Engineer: An arginine on one helix of our target, an N-acetyltransferase family protein from Alphaproteobacteria, meets both aromatic and acidic side chains of a nanobody binder.

The target is: MTFQIRDATPSDAAAILPIFNQAVLETTAVWSDQPSDLASREEWIHTRVSKNLPVLVCEAEGAILGYAALSDFRPLDGYRSTKENSVFVDITQHRRGIGRALMTVLLQRARQIEAHAVVAAIDSTNAASISLHGSFGFAEVGRLPQVGQKFGSWLDLIYMQKLL

The starting nanobody is: QVQLAETGGGLVQPGGARTLSCAASESILSINFMGWYRQAPGKPRELVAEINSDGGKDYGDSLKGRFTISRDNAANTVNLQMNNLAPEDTALYYCNAARLRNNIFDDYWGQGTQVTVSS

In silico complex, binder last:
């Protein structure tokens, strides 16, 4: 199968929205109970693109199968060289190499914008995400027990980090 | 473009071990991911193991510990060591390579090599 990884534009929000909302409603990948709407996803893309932060989509046969982005890790200026990554794959498309394809290009883009560190915040039970990040040289650097909650349960946060 | 040739398949007794090897027609250092997938009759193709160009590895569910992927740069091969084989490991094993060029990932597949664990 051939995957194209390209920059997102706000017009991709319609394809990204169901992937994001599935994560919100059915998983612990997003620690919010409120699904997003089209306008919010358009603005989310616009805000990152306006800051020269990558938002990438994985496309095959005219369909968007997943997306990834970098965000600022924290707002204070001293953190400017540290980015946080996120990768989302349509749940029906898992185990087709979409996550690794997005991560490969996202890390190339992190180097191009001269990020020094990339951090991932991952639910401690998400073995697939932990394994994926580990395969790209991220290491667990912190664990915050019971800092989130969803579906009636406390959630532990793992921070994984790669120095570029 | 990338041609892959698998070797090492065959019949093996339960509890046995086997090493599969995949030779590539281009330098494995220029390929972003190489790995092994398997397909049993009537089942979807599934990841067994993969190794990226930086040496990072990933394994299919419940296969880590029994199966080990490695890269031999001198031989230009990617190898799969399979231990403690059971009848459920019977499958056609495919070598896979995935390469990024101009932001396009293309997959390349070998013809596959059969591993049969006697019941």
């Amino acid at each position: 199968m051939t995957f194209q990884i390209r920059d997102a534009t706000p017009s991709d929000a319609a394809a990204i929205l169901p992937i994001f909302n599935q994560a919100v409603l059915e998983t612990t990948a997003v620690w919010s109970d409120q699904p997003s709407d089209l306008a919010s996803r358009e603005e989310w893309i616009h805000t990152r693109v306006s800051k020269n932060l990558p938002v990438l989509v994985c496309e095959a046969e005219g369909a968007i199968l997943g997306y990834a982005a970098l965000s600022d890790f924290r707002p204070l200026d001293g953190y400017r060289s540290t980015k946080e990554n996120s990768v989302f794959v349509d749940i029906t498309q898992h185990r087709r190499g979409i996550g690794r394809a997005l991560m490969t290009v996202l890390l190339q883009r992190a180097r191009q914008i001269e990020a020094h560190a990339v951090v991932a915040a991952i639910d401690s039970t998400n073995a697939a995400s932990i394994s994926l990040h580990g395969s790209f040289g991220f290491a667990e650097v912190g664990r915050l027990p019971q800092v989130g909650q969803k579906f009636g349960s406390w959630l532990d946060l793992i921070y994984m980090q790669k120095l570029l | 473009q990338v041609q892959l040739a698998e070797t090492g398949g065959g019949l093996v007794q339960p509890g046995g071990a086997r090493t599969l090897s995949c030779a590539a027609s281009e330098s494995i250092l220029s390929i972003n991911f190489m790995g092994w997938y398997r397909q049993a009759p009537g089942k979807p193709r599934e990841l067994v193991a993969e190794i990226n160009s930086d040496g990072g590895k990933d394994y299919g569910d419940s296969l880590k510990g029994r199966f080990t992927i490695s890269r031999d740069n001198a031989a230009n091969t990617v190898n799969l060591q399979m231990n403690n084989l059971a009848p459920e490991d019977t499958a056609l094993y495919y070598c896979n390579a995935a390469r990024l060029r101009n932001n396009i990932f293309d997959d390349y597949w070998g013809q596959g090599t059969q591993v049969t664990v006697s019941s």

Analyst: That is target Arg100, which touches binder Phe33 and forms salt bridges with binder Glu50 and Asp107. Nearby, CDR3 pairs backbone to backbone with the target's N-terminal strand. Numbering runs sequentially along each chain. Nothing here is measured in a lab: the structures and the effect of each substitution are computed.

Engineer: Binder Asp106, in CDR3, hydrogen-bonds to target Thr2. What does Asp106Thr do?

Analyst: Predicted binding is stronger, so this becomes the parent sequence, on which the next design is built. The threonine packs against Thr2, suggesting that this spot has no need of a negative charge.

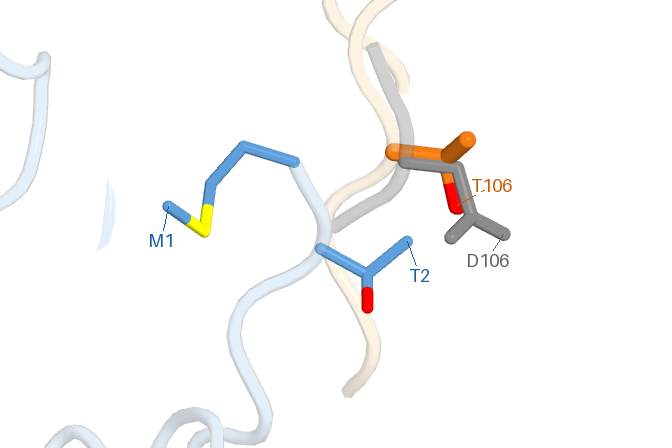
Asp106Thr beside target Met1 and Thr2, with the old side chain gray, the new one orange and target residues blue. Dashes in these pictures mark polar contacts in a single prediction; the text goes by what most predictions agree on, which may be fewer bonds.

Engineer: In CDR2, Asp58 hydrogen-bonds to target Ser131. How about Asp58Ile?

Analyst: It outperforms the parent sequence in silico and is kept. Isoleucine rests against target Leu132 and Ser135, so nonpolar packing probably suits this helix better than a charged hydrogen-bond partner.

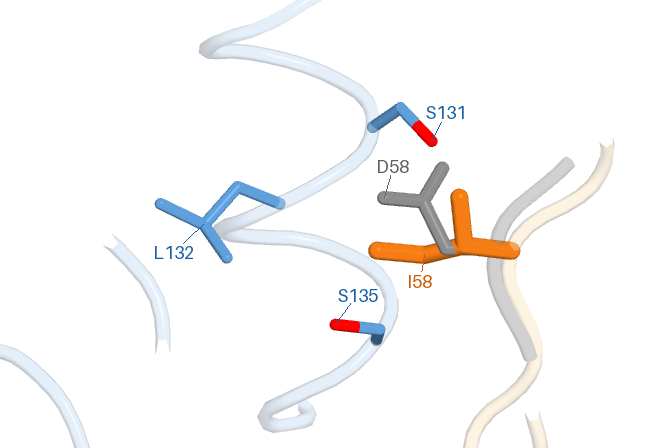
Asp58Ile with target Ser131, Leu132 and Ser135.

Engineer: CDR3's Asn103 pairs its backbone with target Ile5. And Asn103Leu?

Analyst: Predicted binding is about the same, and the substitution is not kept. Leucine adds contact with target Val105 to no evident benefit, while the backbone bond persists.

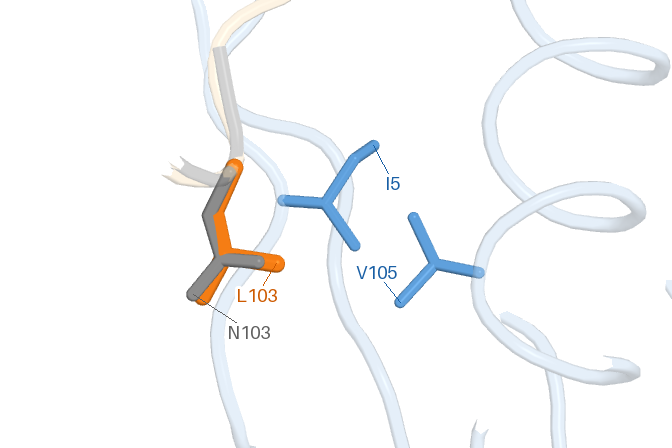
Asn103Leu with target Ile5 and Val105.

Engineer: Consider Leu100Asn, Phe105Asn and Thr106Asn, all in CDR3. Binder Leu100 touches target Val105, and Thr106 grazes target Met1 and Thr2. Binder Phe105 pairs its backbone with target Phe3 and packs against Phe3, Ala101 and Thr104.

Analyst: The calculation strongly disfavors this design and finds no reliable placement for it. Losing hydrophobic side chains is a plausible cause, though the substitutions cannot be separated.

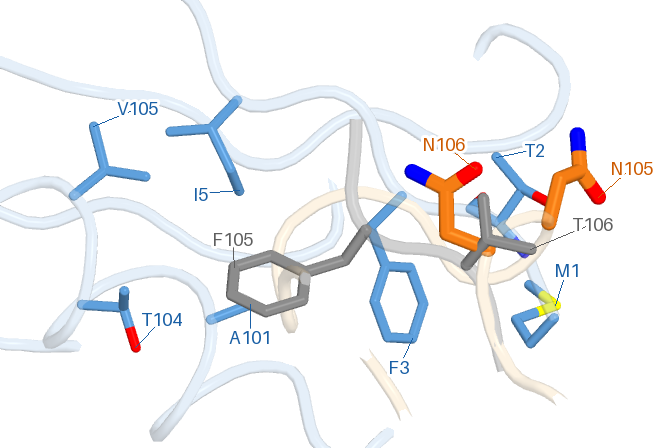
Phe105Asn and Thr106Asn, overlaid on the earlier design's pose, near target Thr2, Phe3, Ala101 and Thr104.

Engineer: What of Ile58Leu, Phe105Tyr and Asp107Glu? These alter the contact with target Leu132 and Ser135, the ring against target Phe3, and the CDR3 acid that bridges to Arg100 and pairs its backbone with target Met1.

Analyst: The prediction is essentially level, so the parent sequence stands. Leu58 shifts to target Ser131, Tyr105 stays against Phe3 and hydrogen-bonds to Arg100, and Glu107 retains the salt bridge. These conservative changes may each be neutral, or they may cancel out.

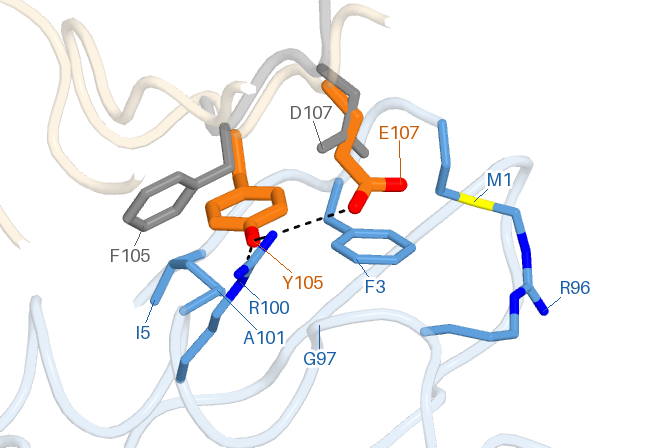
Phe105Tyr and Asp107Glu with target Met1, Phe3, Arg100 and Ala101.

Engineer: Take Glu50Gln in CDR2, with Phe105Ile and Asp107Trp. Both acids bridge to Arg100, and the ring lies against target Phe3, Ala101 and Thr104.

Analyst: Predicted binding is far weaker. Gln50 still hydrogen-bonds to Arg100, but the salt bridges are gone. Ile105 packs only against target Ala101, and Trp107 lies on target Phe3 and Gly97. The backbone pairing survives, which points to lost charge pairing, altered packing or both.

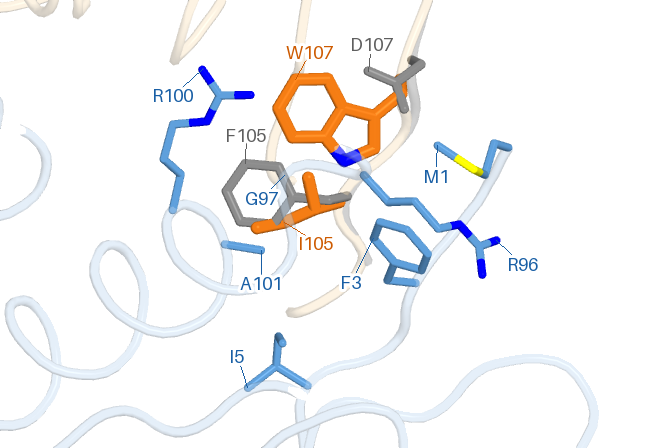
Phe105Ile and Asp107Trp with target Phe3, Gly97, Arg100 and Ala101.

Engineer: And Gly56Val, Phe105Arg and Asp107Leu? CDR2's Gly56 just brushes target Ser135, while the others engage the target's strand and its Arg100 helix.

Analyst: This design underperforms badly in silico, with no dependable pose. Adding a positive charge while removing an acid near Arg100 could be repulsive, but no single substitution can be blamed.

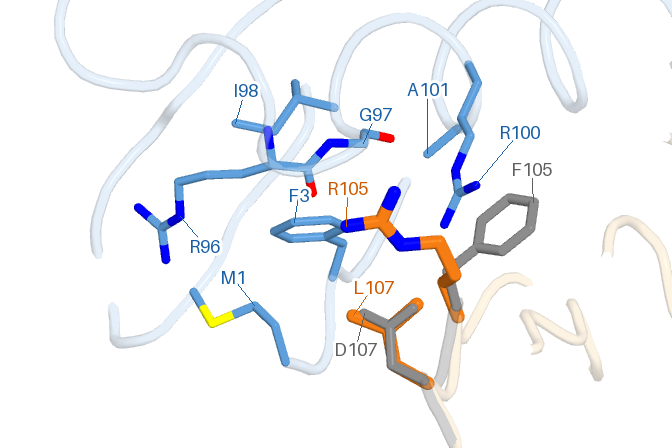
Phe105Arg and Asp107Leu, overlaid on the earlier design's pose, near target Met1, Phe3 and Arg100.

Engineer: Binder Leu100 leans on target Val105. What happens with Leu100Ile alone?

Analyst: Predicted binding hardly changes, and leucine stays. Isoleucine moves to target Ala101 and Thr104, apparently an equivalent hydrophobic fit. Among other shifts, binder Asp107 loses its salt bridge and gains a hydrogen bond to the target's Met1 backbone.

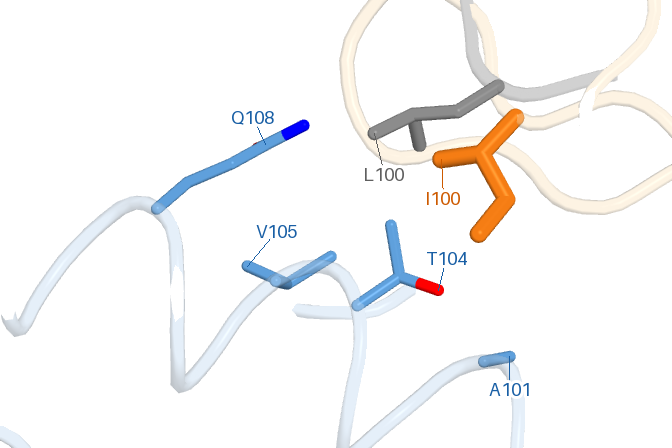
Leu100Ile with target Ala101, Thr104, Val105 and Gln108.

Engineer: How about Asn52Tyr, Gly56Tyr and Ile104Leu? In CDR2, Asn52 hydrogen-bonds to the backbone of target Ser135, which Gly56 skims. In CDR3, Ile104 touches target Gln4.

Analyst: They are predicted to destabilize the complex greatly, leaving its geometry uncertain. The bulky rings may not fit near Ser135, although there are no trustworthy contacts to confirm that.

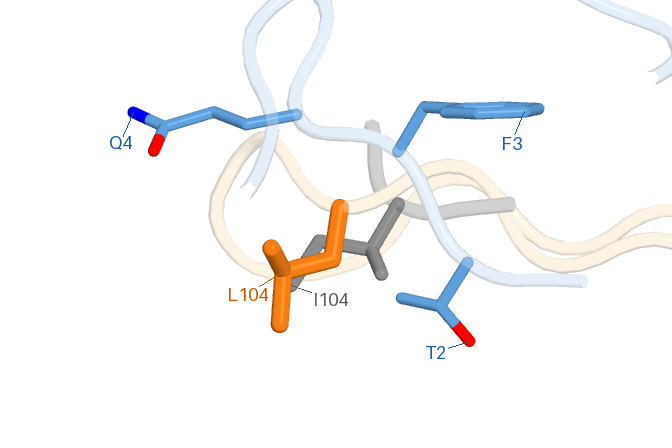
Ile104Leu with target Thr2, Phe3 and Gln4.

Engineer: Then Ile58Val, Ile104Phe and Phe105Ile? The old residues rest, respectively, on target Leu132 and Ser135, on Gln4, and on Phe3, Ala101 and Thr104.

Analyst: That design is predicted to bind much more weakly. Val58 scarcely reaches its helix and Ile105 loses target Thr104, though Phe104 adds target Thr2. Smaller side chains at binder positions 58 and 105 may leave the interface underfilled.

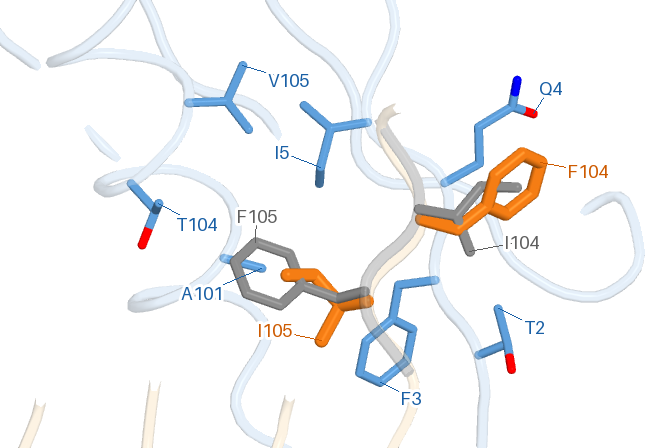
Phe105Ile and Ile104Phe with target Thr2, Phe3, Gln4 and Ala101.

Engineer: What about Phe33Tyr, Ile58Val and Asn96His? CDR1's Phe33 packs against target Arg100 and Phe136, Ile58 against target Leu132 and Ser135, and CDR3's Asn96 lightly touches Arg100.

Analyst: The combination is heavily disfavored by the calculation, and no credible pose emerges. Crowding around Arg100 is one possibility, and the shorter Val58 is another.

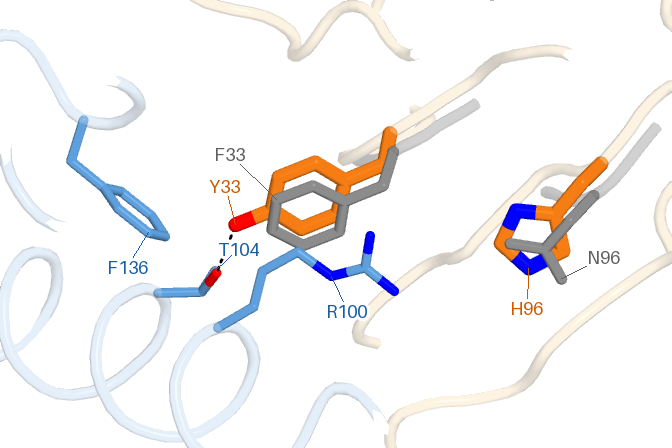
Phe33Tyr and Asn96His with target Arg100, Thr104 and Phe136.

Engineer: The parent sequence still has Asp107, bonded to target Met1 and Arg100. What does Asp107Phe do by itself?

Analyst: It underperforms in silico and is dropped. The ring reaches target Phe3 and the backbone bond holds, but the salt bridge disappears and binder Ile58 loses target Leu132. An acid probably suits the surroundings of Arg100 better than a hydrophobic ring.

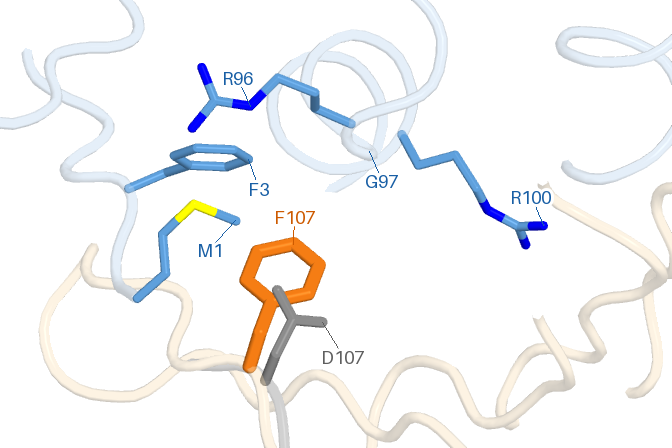
Asp107Phe with target Met1, Phe3 and Arg100.

Engineer: Suppose Phe105Tyr and Asp107Glu come with Thr106Arg. Binder Thr106 only skims target Met1 and Thr2, between the ring on Phe3 and the acid on Arg100.

Analyst: This design is predicted to bind more tightly and becomes the parent sequence. Tyr105 hydrogen-bonds to Arg100 and packs against target Phe3, Gly97 and Ala101. Arg106 lies along Thr2, and Glu107 keeps the salt bridge but loses the Met1 backbone bond. The earlier neutral design shared Tyr105 and Glu107, so the difference may come from Arg106, from retaining Ile58, or from both.

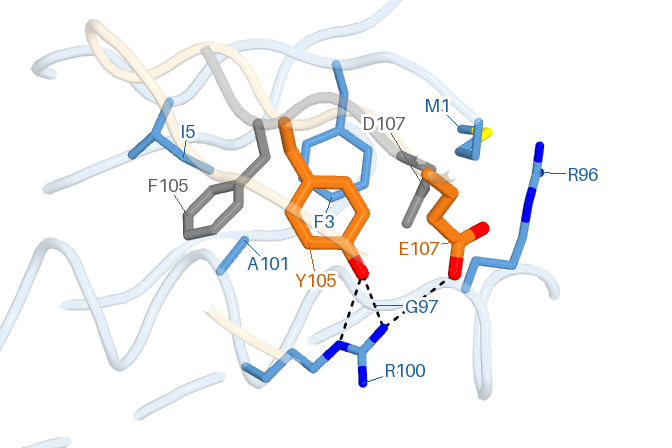
Phe105Tyr and Asp107Glu with target Phe3, Gly97, Arg100 and Ala101.

Engineer: And Asp54Gly, Asn103Leu and Glu107Asp? CDR2's Asp54 has no persistent target contact, Asn103 now touches target Ile5 and Val105, and Glu107 bridges to Arg100.

Analyst: The calculation favors this design, and all three substitutions carry forward. Gly54 makes no lasting contact either, and Leu103 keeps the Ile5 backbone bond and the Val105 contact. Asp107 trades the salt bridge for hydrogen bonding and packing with target Met1. That may secure the strand's end, but the credit cannot be assigned, and Asn103Leu alone is neutral in the earlier design.

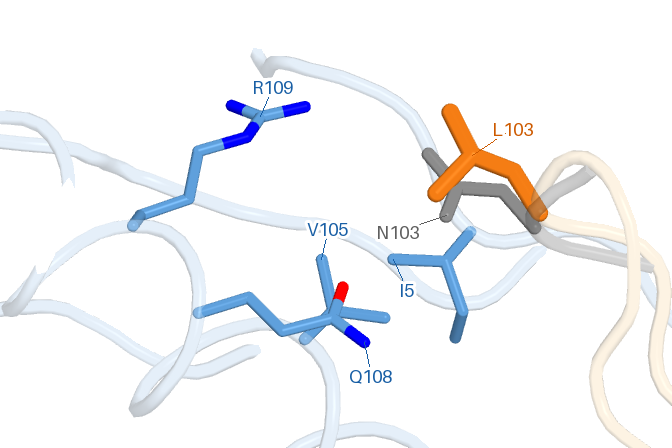
Asn103Leu with target Ile5, Val105, Gln108 and Arg109.

Engineer: Binder Glu50 both packs against Arg100 and pairs with its charge. What does Glu50Asp do?

Analyst: Predicted binding is comparable, so glutamate stays. The shorter acid keeps the salt bridge without the packing, suggesting that charge matters more than length here.

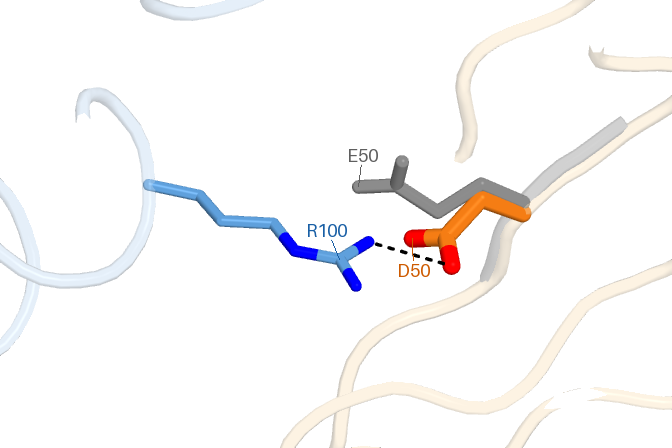
Glu50Asp with target Arg100.

Engineer: Which design is best overall?

Analyst: The one with Asp54Gly, Asp58Ile, Asn103Leu, Phe105Tyr and Asp106Arg relative to the start. It far outperforms the starting nanobody in silico, and its interface is predicted with confidence.

Its sequence is: QVQLAETGGGLVQPGGARTLSCAASESILSINFMGWYRQAPGKPRELVAEINSGGGKIYGDSLKGRFTISRDNAANTVNLQMNNLAPEDTALYYCNAARLRNLIYRDYWGQGTQVTVSS

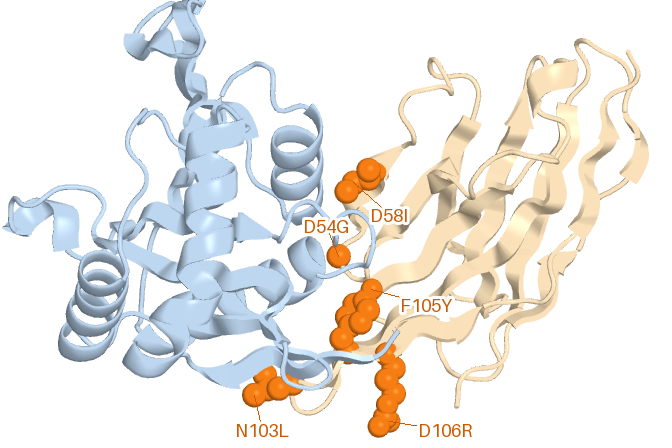
The whole final complex, with the target pale blue, the binder pale orange and side chains that differ from the start as orange spheres.

Engineer: So what does this target want from a binder?

Analyst: The predictions favor a CDR3 whose backbone at positions 103, 105 and 107 pairs with target Ile5, Phe3 and Met1. On that loop they favor phenylalanine or tyrosine at 105, leucine or isoleucine at 100, and threonine or arginine over aspartate at 106. Around target Arg100, they favor acids at binder positions 50 and 107, although the latter need not form a salt bridge. On the helix bearing target Ser135, they favor binder Ile58, with Phe33 and Asn52 retained nearby.

They disfavor a hydrophobic residue at binder position 107. Designs with a nonaromatic residue at 105, valine at 58, or added bulk at 33, 52 or 56 also fare poorly in silico, but those warnings rest on combined substitutions and are less certain.